How does a small protein grip a surface where greasy side chains, glycines, exposed backbone and acidic groups lie side by side? Covering the nonpolar parts is generally favorable, but a polar group stripped of water needs a new partner. That is the problem posed by this site on a nucleotidyltransferase from Chloroflexota, and we approach it with a 92-residue minibinder. Every structure and outcome here is a computed prediction, untested by experiment.

Here is the target: MSQMNYSELLKHRDDLKRIAAKYKIREIYVIGSVARDQTSSSSDIDFLIELAEGASALGVGGFSYEAEKLLGISVDVIPSFALPGISDGQFKANIEDDAIAL

And here is the starting binder: MKFKKVIKKAEKLIKALKKYSNIGDDYIDDLLDILEKLETSDDKEEYAILSLFFFRNIIRLIEKDRDSEDDKYEELEELYDEFVDAVIEELQ

A model of the two together, with the target as the first chain:
């Protein structure tokens, strides 16, 4: 049984950073259940990312696609520029409180 | 024109995002850029694939935003499925 917890995710950090650089993503943060160490064997992996100046927001899609291929698990990606539009205060606070830089 | 149906479905999805979601407002300039790339790029297949995952991420974010009292995400999912179908049809 394979689980994607934080320690297992760290084994892929260099590859994730390589993918991020391809799409001009400046920072990658782990959020959600992996950041809270509350994963199950079928949990999605959630990332918060910061795009560098001049980056295309299509890179959110590109990072998501390539990260899913790398990790073999469904990936959700939240770009930091989307945070102002989040209406659920608890959801937004959890993102900010959970975030762990890779 | 190649990708004509994909572009039409993307236009509908973008209109729905602009009309029905606070989160969509933060993406507006990027949504317009997607249409330009699908219409003009030499790499339409690549941009269509990237757009699939881009739209999926936006819609999933809307679903997770529980304080949204707007049930319009169901309409967004239907429009997304139509966009997906169009991309799959074009790439066959």
């Amino acid at each position: 049984m394979s689980q994607m917890n934080y320690s297992e995710l760290l084994k892929h950090r260099d590859d994730l950073k390589r993918i991020a650089a391809k799409y001009k993503i400046r920072e990658i943060y782990v959020i959600g259940s992996v950041a809270r160490d509350q994963t199950s064997s079928s949990s999605d992996i959630d990332f918060l990312i910061e795009l560098a100046e001049g980056a295309s927001a299509l890179g959110v899609g590109g990072f998501s696609y390539e990260a899913e291929k790398l990790l073999g698990i469904s990936v959700d990606v939240i770009p930091s520029f989307a945070l102002p539009g989040i209406s659920d205060g608890q959801f937004k606070a959890n993102i900010e409180d959970d975030a762990i830089a890779l | 024109m190649k990708f004509k149906k994909v572009i039409k479905k993307a236009e509908k999805l973008i209109k729905a995002l602009k009309k029905y979601s606070n989160i969509g407002d933060d993406y507006i300039d990027d949504l317009l850029d997607i249409l330009e790339k699908l219409e003009t790029s030499d790499d339409k297949e690549e941009y269509a694939i990237l757009s699939l995952f881009f739209f999926r991420n936006i819609i999933r974010l809307i679903e997770k935003d529980r304080d949204s009292e707007d049930d319009k995400y169901e309409e967004l999912e239907e429009l997304y499925d139509e966009f997906v179908d169009a991309v799959i049809e074009e790439l066959q």

The binder's third helix lies along the site, joined by its second helix and nearby loops. Each step edits the best design so far, which we call the reference, and edits carry forward only if they improve on it.

We begin with D65->N in the third helix. This aspartate touches target I86 and S87 and hydrogen-bonds to the backbone of S87 and D88, close to the negative charge of D88. The variant scores below the reference. Asparagine keeps the backbone bonds and adds a bond to S87, while binder D67 loses touch with that serine. Removing a like charge sounds attractive, and the contacts do not really explain the result.

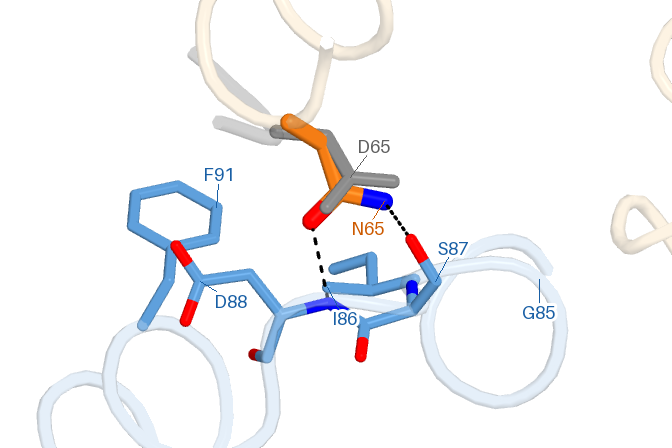
D65->N beside target I86, S87 and D88, with the old side chain gray, the new one orange and target residues blue. Only one of the repeated predictions is pictured each time, with dashes for its possible hydrogen bonds; the discussion ignores those that don't recur across predictions.

Next comes L50->F, in the same helix, where leucine only grazes target Y23, L58, G61 and G62. The predicted effect is positive, and F50 joins the reference. The ring settles against target Y23, G61, G62 and Y65. Glycines leave a hollow on a helix surface, which phenylalanine probably fills more fully.

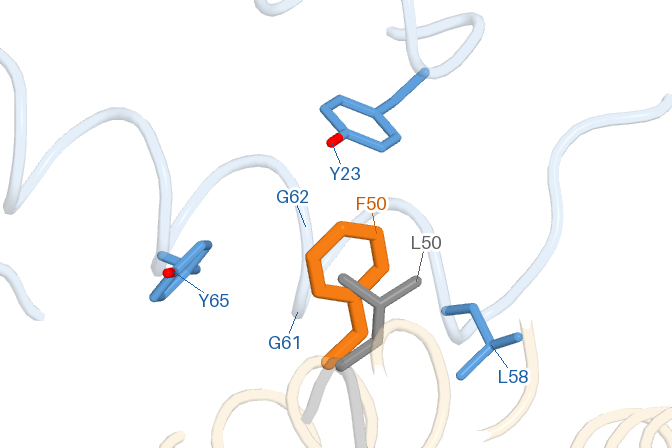
L50->F among target Y23, L58, G61, G62 and Y65.

Now take I34->V/N57->F. In the second helix, I34 rests on target L58; in the third, N57 hydrogen-bonds to target S64 and the backbone of V77. This pair scores far below the reference. Valine still reaches L58, but phenylalanine trades the hydrogen bonds for contact with target V60, P79 and A82. Stranded polar groups are a plausible cost, though neither edit is isolated.

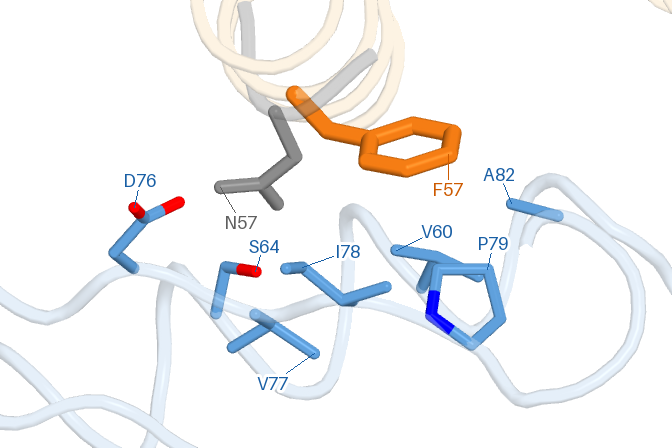
N57->F near target V60, S64, V77, P79 and A82.

F50->L/N57->Y changes both the ring over the target's glycines and the asparagine bonded to target S64 and V77. It is expected to hurt badly. The binder can no longer be placed reliably, so we have no new contacts to read. Disturbing both sites together may be too much.

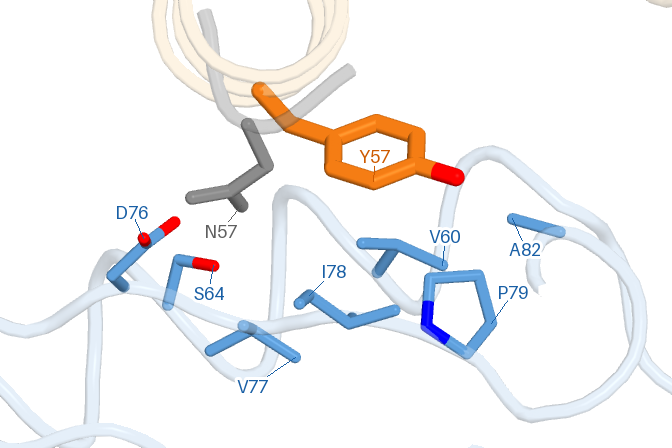
N57->Y with target V60, S64, V77 and P79.

In a binder loop, I23->V shortens a side chain touching target A82 and G85. The variant scores level with the reference, so isoleucine stays. Valine retains only G85, suggesting that this residue's reach to A82 matters little.

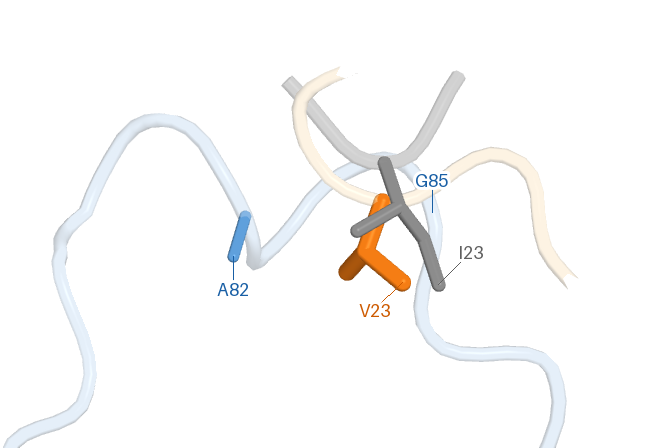
I23->V beside target A82 and G85.

Back in the third helix, F53->V replaces a ring lying across target G61, S64 and Y65. The predicted effect is negative. Valine touches the same residues, but binder N57 loses its contact and backbone bond with target V77. The larger side chain may help seat the helix so that its neighbor can bond.

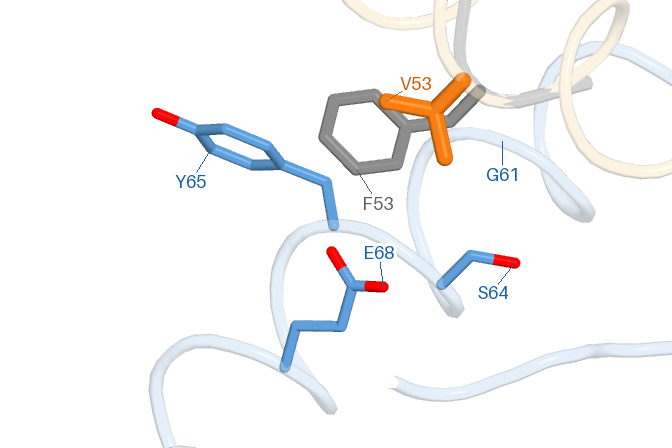
F53->V against target G61, S64, Y65 and E68.

Consider L61->W/D65->V. Binder L61 sits among target I78, I86 and F91, while D65 bonds to the backbone of target S87 and D88. Together these edits are expected to hurt. Tryptophan keeps I78 and F91 but misses I86; valine touches I86 and F91 but cannot make side-chain hydrogen bonds. Added grease apparently fails to repay the lost bonds.

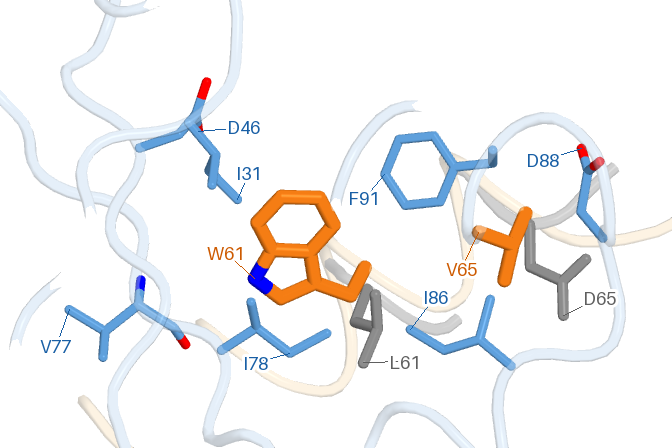
L61->W/D65->V around target I78, I86, D88 and F91.

With L61->F/R66->G, the leucine in that same nonpolar cluster changes alongside a loop arginine that has no lasting target contact. The result falls below the reference. Phenylalanine keeps the leucine's partners and adds target A82, glycine makes no stable contact, and binder I23 leaves target G85. Glycine might loosen the loop, but the contacts do not settle the cause.

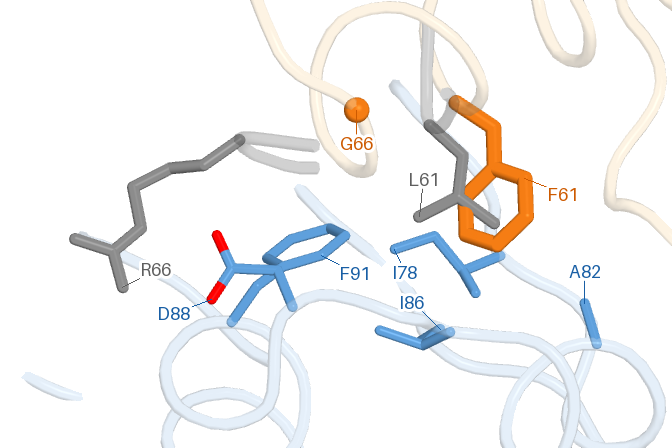
L61->F/R66->G near target I78, A82, I86, D88 and F91.

The next step is I49->S/R56->N, both in the third helix. I49 leans on target Y65, and R56 forms a salt bridge with target E68 and a hydrogen bond to the backbone of V75. Their predicted effect is negative. Neither replacement holds on to the target, although binder R60 gains a salt bridge to target D44. The new side chains are probably too short.

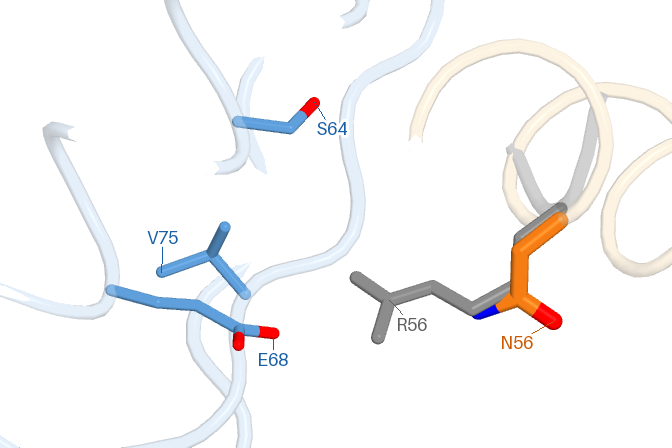
R56->N facing target S64, E68 and V75.

What about F50->G, at the ring that meets target Y23, G61, G62 and Y65? It scores below the reference. Glycine only skims target L58, G61 and G62. Since this edit comes alone, it supports the idea that the hollow rewards a side chain big enough to fill it.

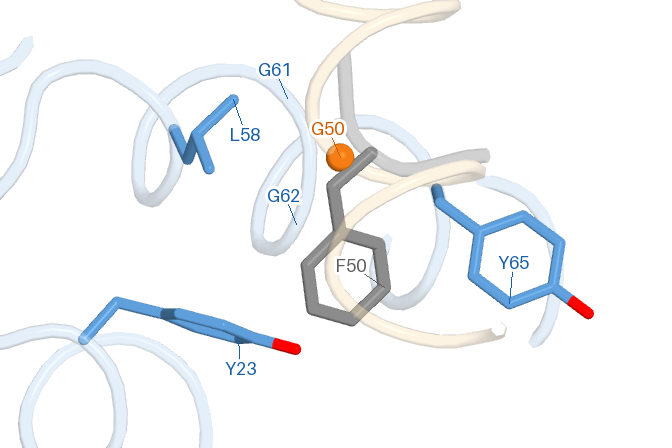
F50->G opposite target Y23, L58, G61, G62 and Y65.

D30->G/D67->Q replaces aspartates in the binder's second helix and the loop after its third, neither in steady contact with the target. This is expected to help, and both edits enter the reference. Glycine brushes target A57 and glutamine brushes S87. Elsewhere, binder N22, D26 and Y27 gain target G85, F81 and P79 respectively, while some other contacts lapse. A small reseating, or less negative charge near an acidic site, could be responsible.

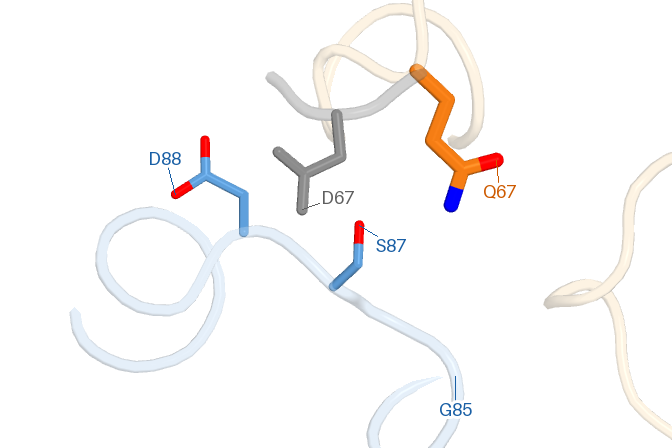
D67->Q beside target G85, S87 and D88.

Now I34->W enlarges the second-helix residue resting on target L58. The predicted effect is strongly negative. Tryptophan touches target S56 as well as L58, but binder D33 loses its hydrogen bond to S56, and binder D26 and Y27 lose target F81 and A82 respectively. The bulky ring seems to push its own helix out of position.

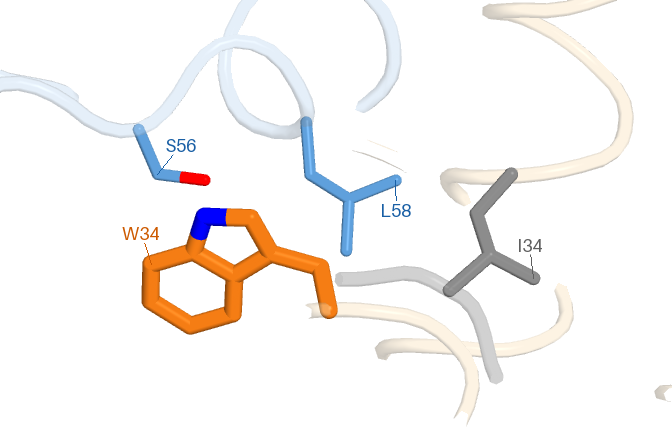
I34->W next to target S56 and L58.

F53->Y adds a hydroxyl to the ring that now touches target G61, S64, Y65 and E68. The predicted effect is neutral, and the reference keeps phenylalanine. Tyrosine has the same partners, so the ring presumably does the work while the hydroxyl is simply tolerated.

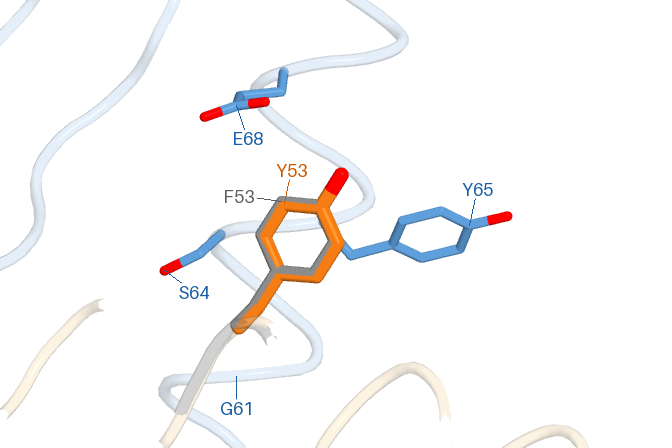
F53->Y against target G61, S64, Y65 and E68.

In N22->D/F50->L, the loop asparagine starts against target G85, and the phenylalanine against target Y23, L58, G62 and Y65. The pair scores below the reference. Aspartate hardly reaches G85, and leucine loses both tyrosines. That fits the earlier preference for a ring at binder position 50, though the new charge may contribute.

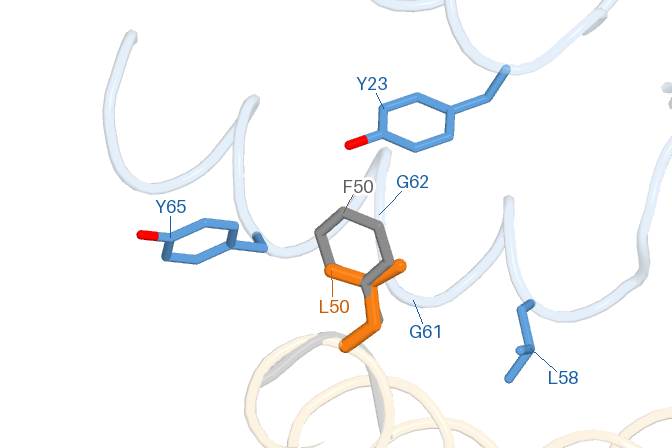
F50->L among target Y23, L58, G61, G62 and Y65.

Then comes Y47->E/R60->K in the third helix, where tyrosine contacts target L58 and arginine lies against target D76. These edits are expected to hurt. Lysine makes salt bridges with target D44 and D76, while glutamate scarcely meets L58. Losing cover over that leucine may outweigh the bridges, which often earn little when exposed to water.

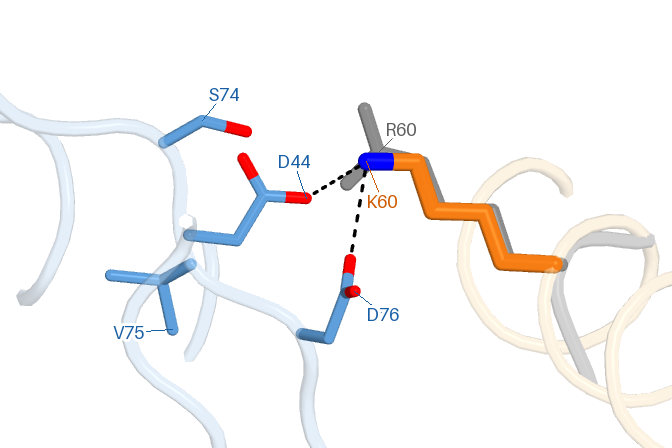
R60->K near target D44, S74, V75 and D76.

A10->F/L61->F pairs a first-helix alanine, which has no regular target contact, with the leucine touching target I78, I86 and F91. The variant scores above the reference and takes its place. F10 stays off the target, F61 meets target A82, I86 and F91, and binder F50 and F54 both gain target G61. Recall that L61->F scores lower alongside R66->G in an earlier reference. Context evidently matters; F10 might act through the binder's own fold, but neither edit can claim the gain alone.

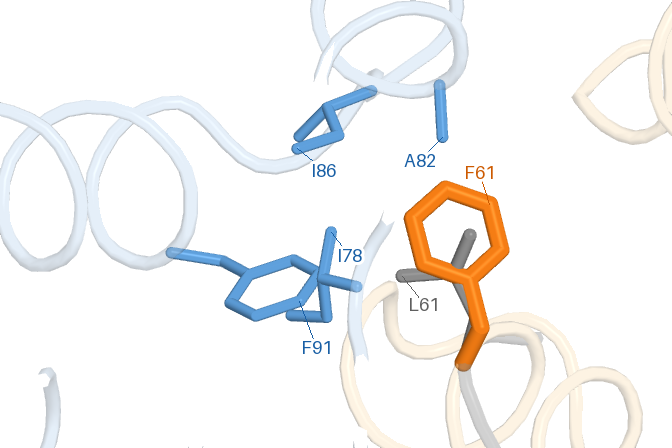
L61->F among target I78, A82, I86 and F91.

With F54->N, we change a third-helix ring that covers target A57, L58, V60 and G61. It scores far below the reference. Asparagine hydrogen-bonds to the backbone of A57 and G61, while binder D33 loses target S56 and L58. The new bonds appear a poor substitute for broad nonpolar burial.

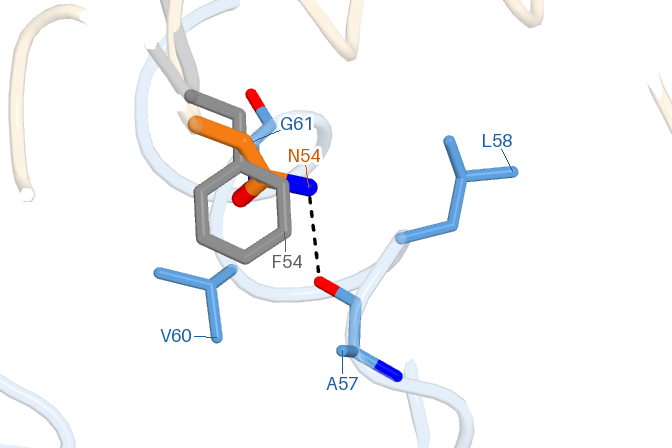
F54->N against target A57, L58, V60 and G61.

Y47->W/D65->W replaces the tyrosine on target L58 and the aspartate bonded to target S87 and D88. The predicted effect is large and negative. W47 has no lasting contact; W65 reaches target I78, I86 and F91 without the hydrogen bonds, and binder F61 loses F91. Crowding within that cluster may compound the losses at both edited positions.

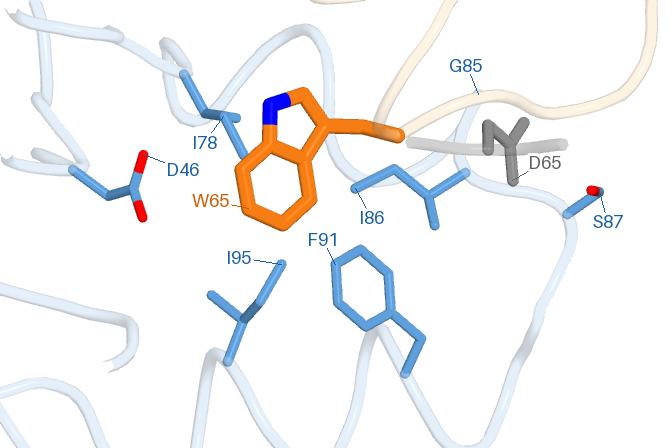
D65->W near target I78, I86, S87 and F91.

Now consider Y27->D/K64->W. In the second helix, Y27 lies against target P79, F81 and A82; in the third, K64 forms salt bridges with target D46 and D76 and touches F91. This step is expected to hurt severely. No dependable binding arrangement emerges, plausibly because an aromatic contact and a charge pairing disappear together.

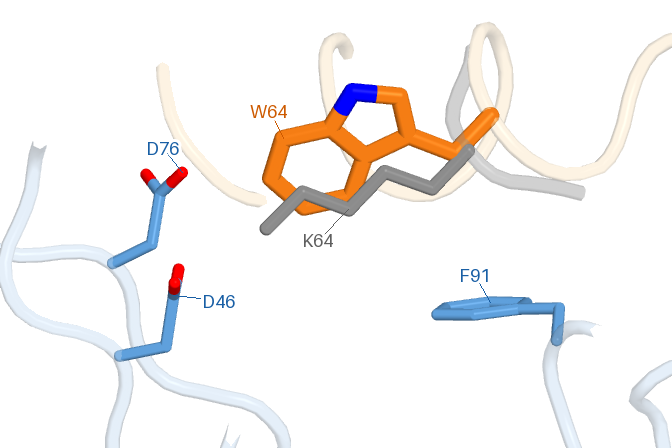
K64->W, laid onto the earlier design's pose, with target D46, D76 and F91.

The best design therefore carries A10->F/D30->G/L50->F/L61->F/D67->Q. It scores far above the start, and its interface is predicted with confidence.

Here is its sequence: MKFKKVIKKFEKLIKALKKYSNIGDDYIDGLLDILEKLETSDDKEEYAIFSLFFFRNIIRFIEKDRQSEDDKYEELEELYDEFVDAVIEELQ

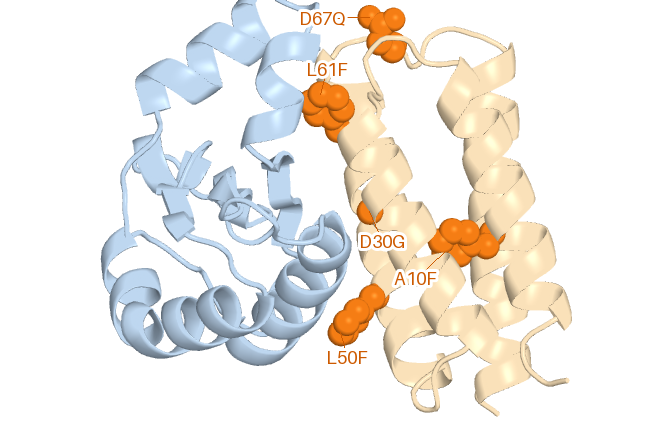
The final complex, with the target pale blue, the binder pale orange and side chains that differ from the start as orange spheres.

So what does this target want? The predictions favor aromatic rings along the binder's third helix: F50 over the target's glycines, F54 across target A57 through G61, and phenylalanine or tyrosine at binder position 53. Those preferences rest on single edits. Binder F61 suits the cluster around target I86 and F91, at least in company with F10, while binder Y27, I34, Y47 and I49 supply the surrounding nonpolar contacts.

They also favor keeping polar partners where the target offers backbone or charge, although most of that evidence comes from paired edits. Binder N57 bonds to target S64 and V77, and binder D65 to the loop at target S87 and D88, where even asparagine scores lower. The long, positive side chains of binder R56, R60 and K64 reach the target's acids.

What they disfavor is shrinking the central rings, putting tryptophan at binder position 34, or trading those polar partners for large aromatics. For predicted binding, bulk pays where there is room for it, and a new hydrogen bond or salt bridge may not repay the nonpolar contact given up alongside it.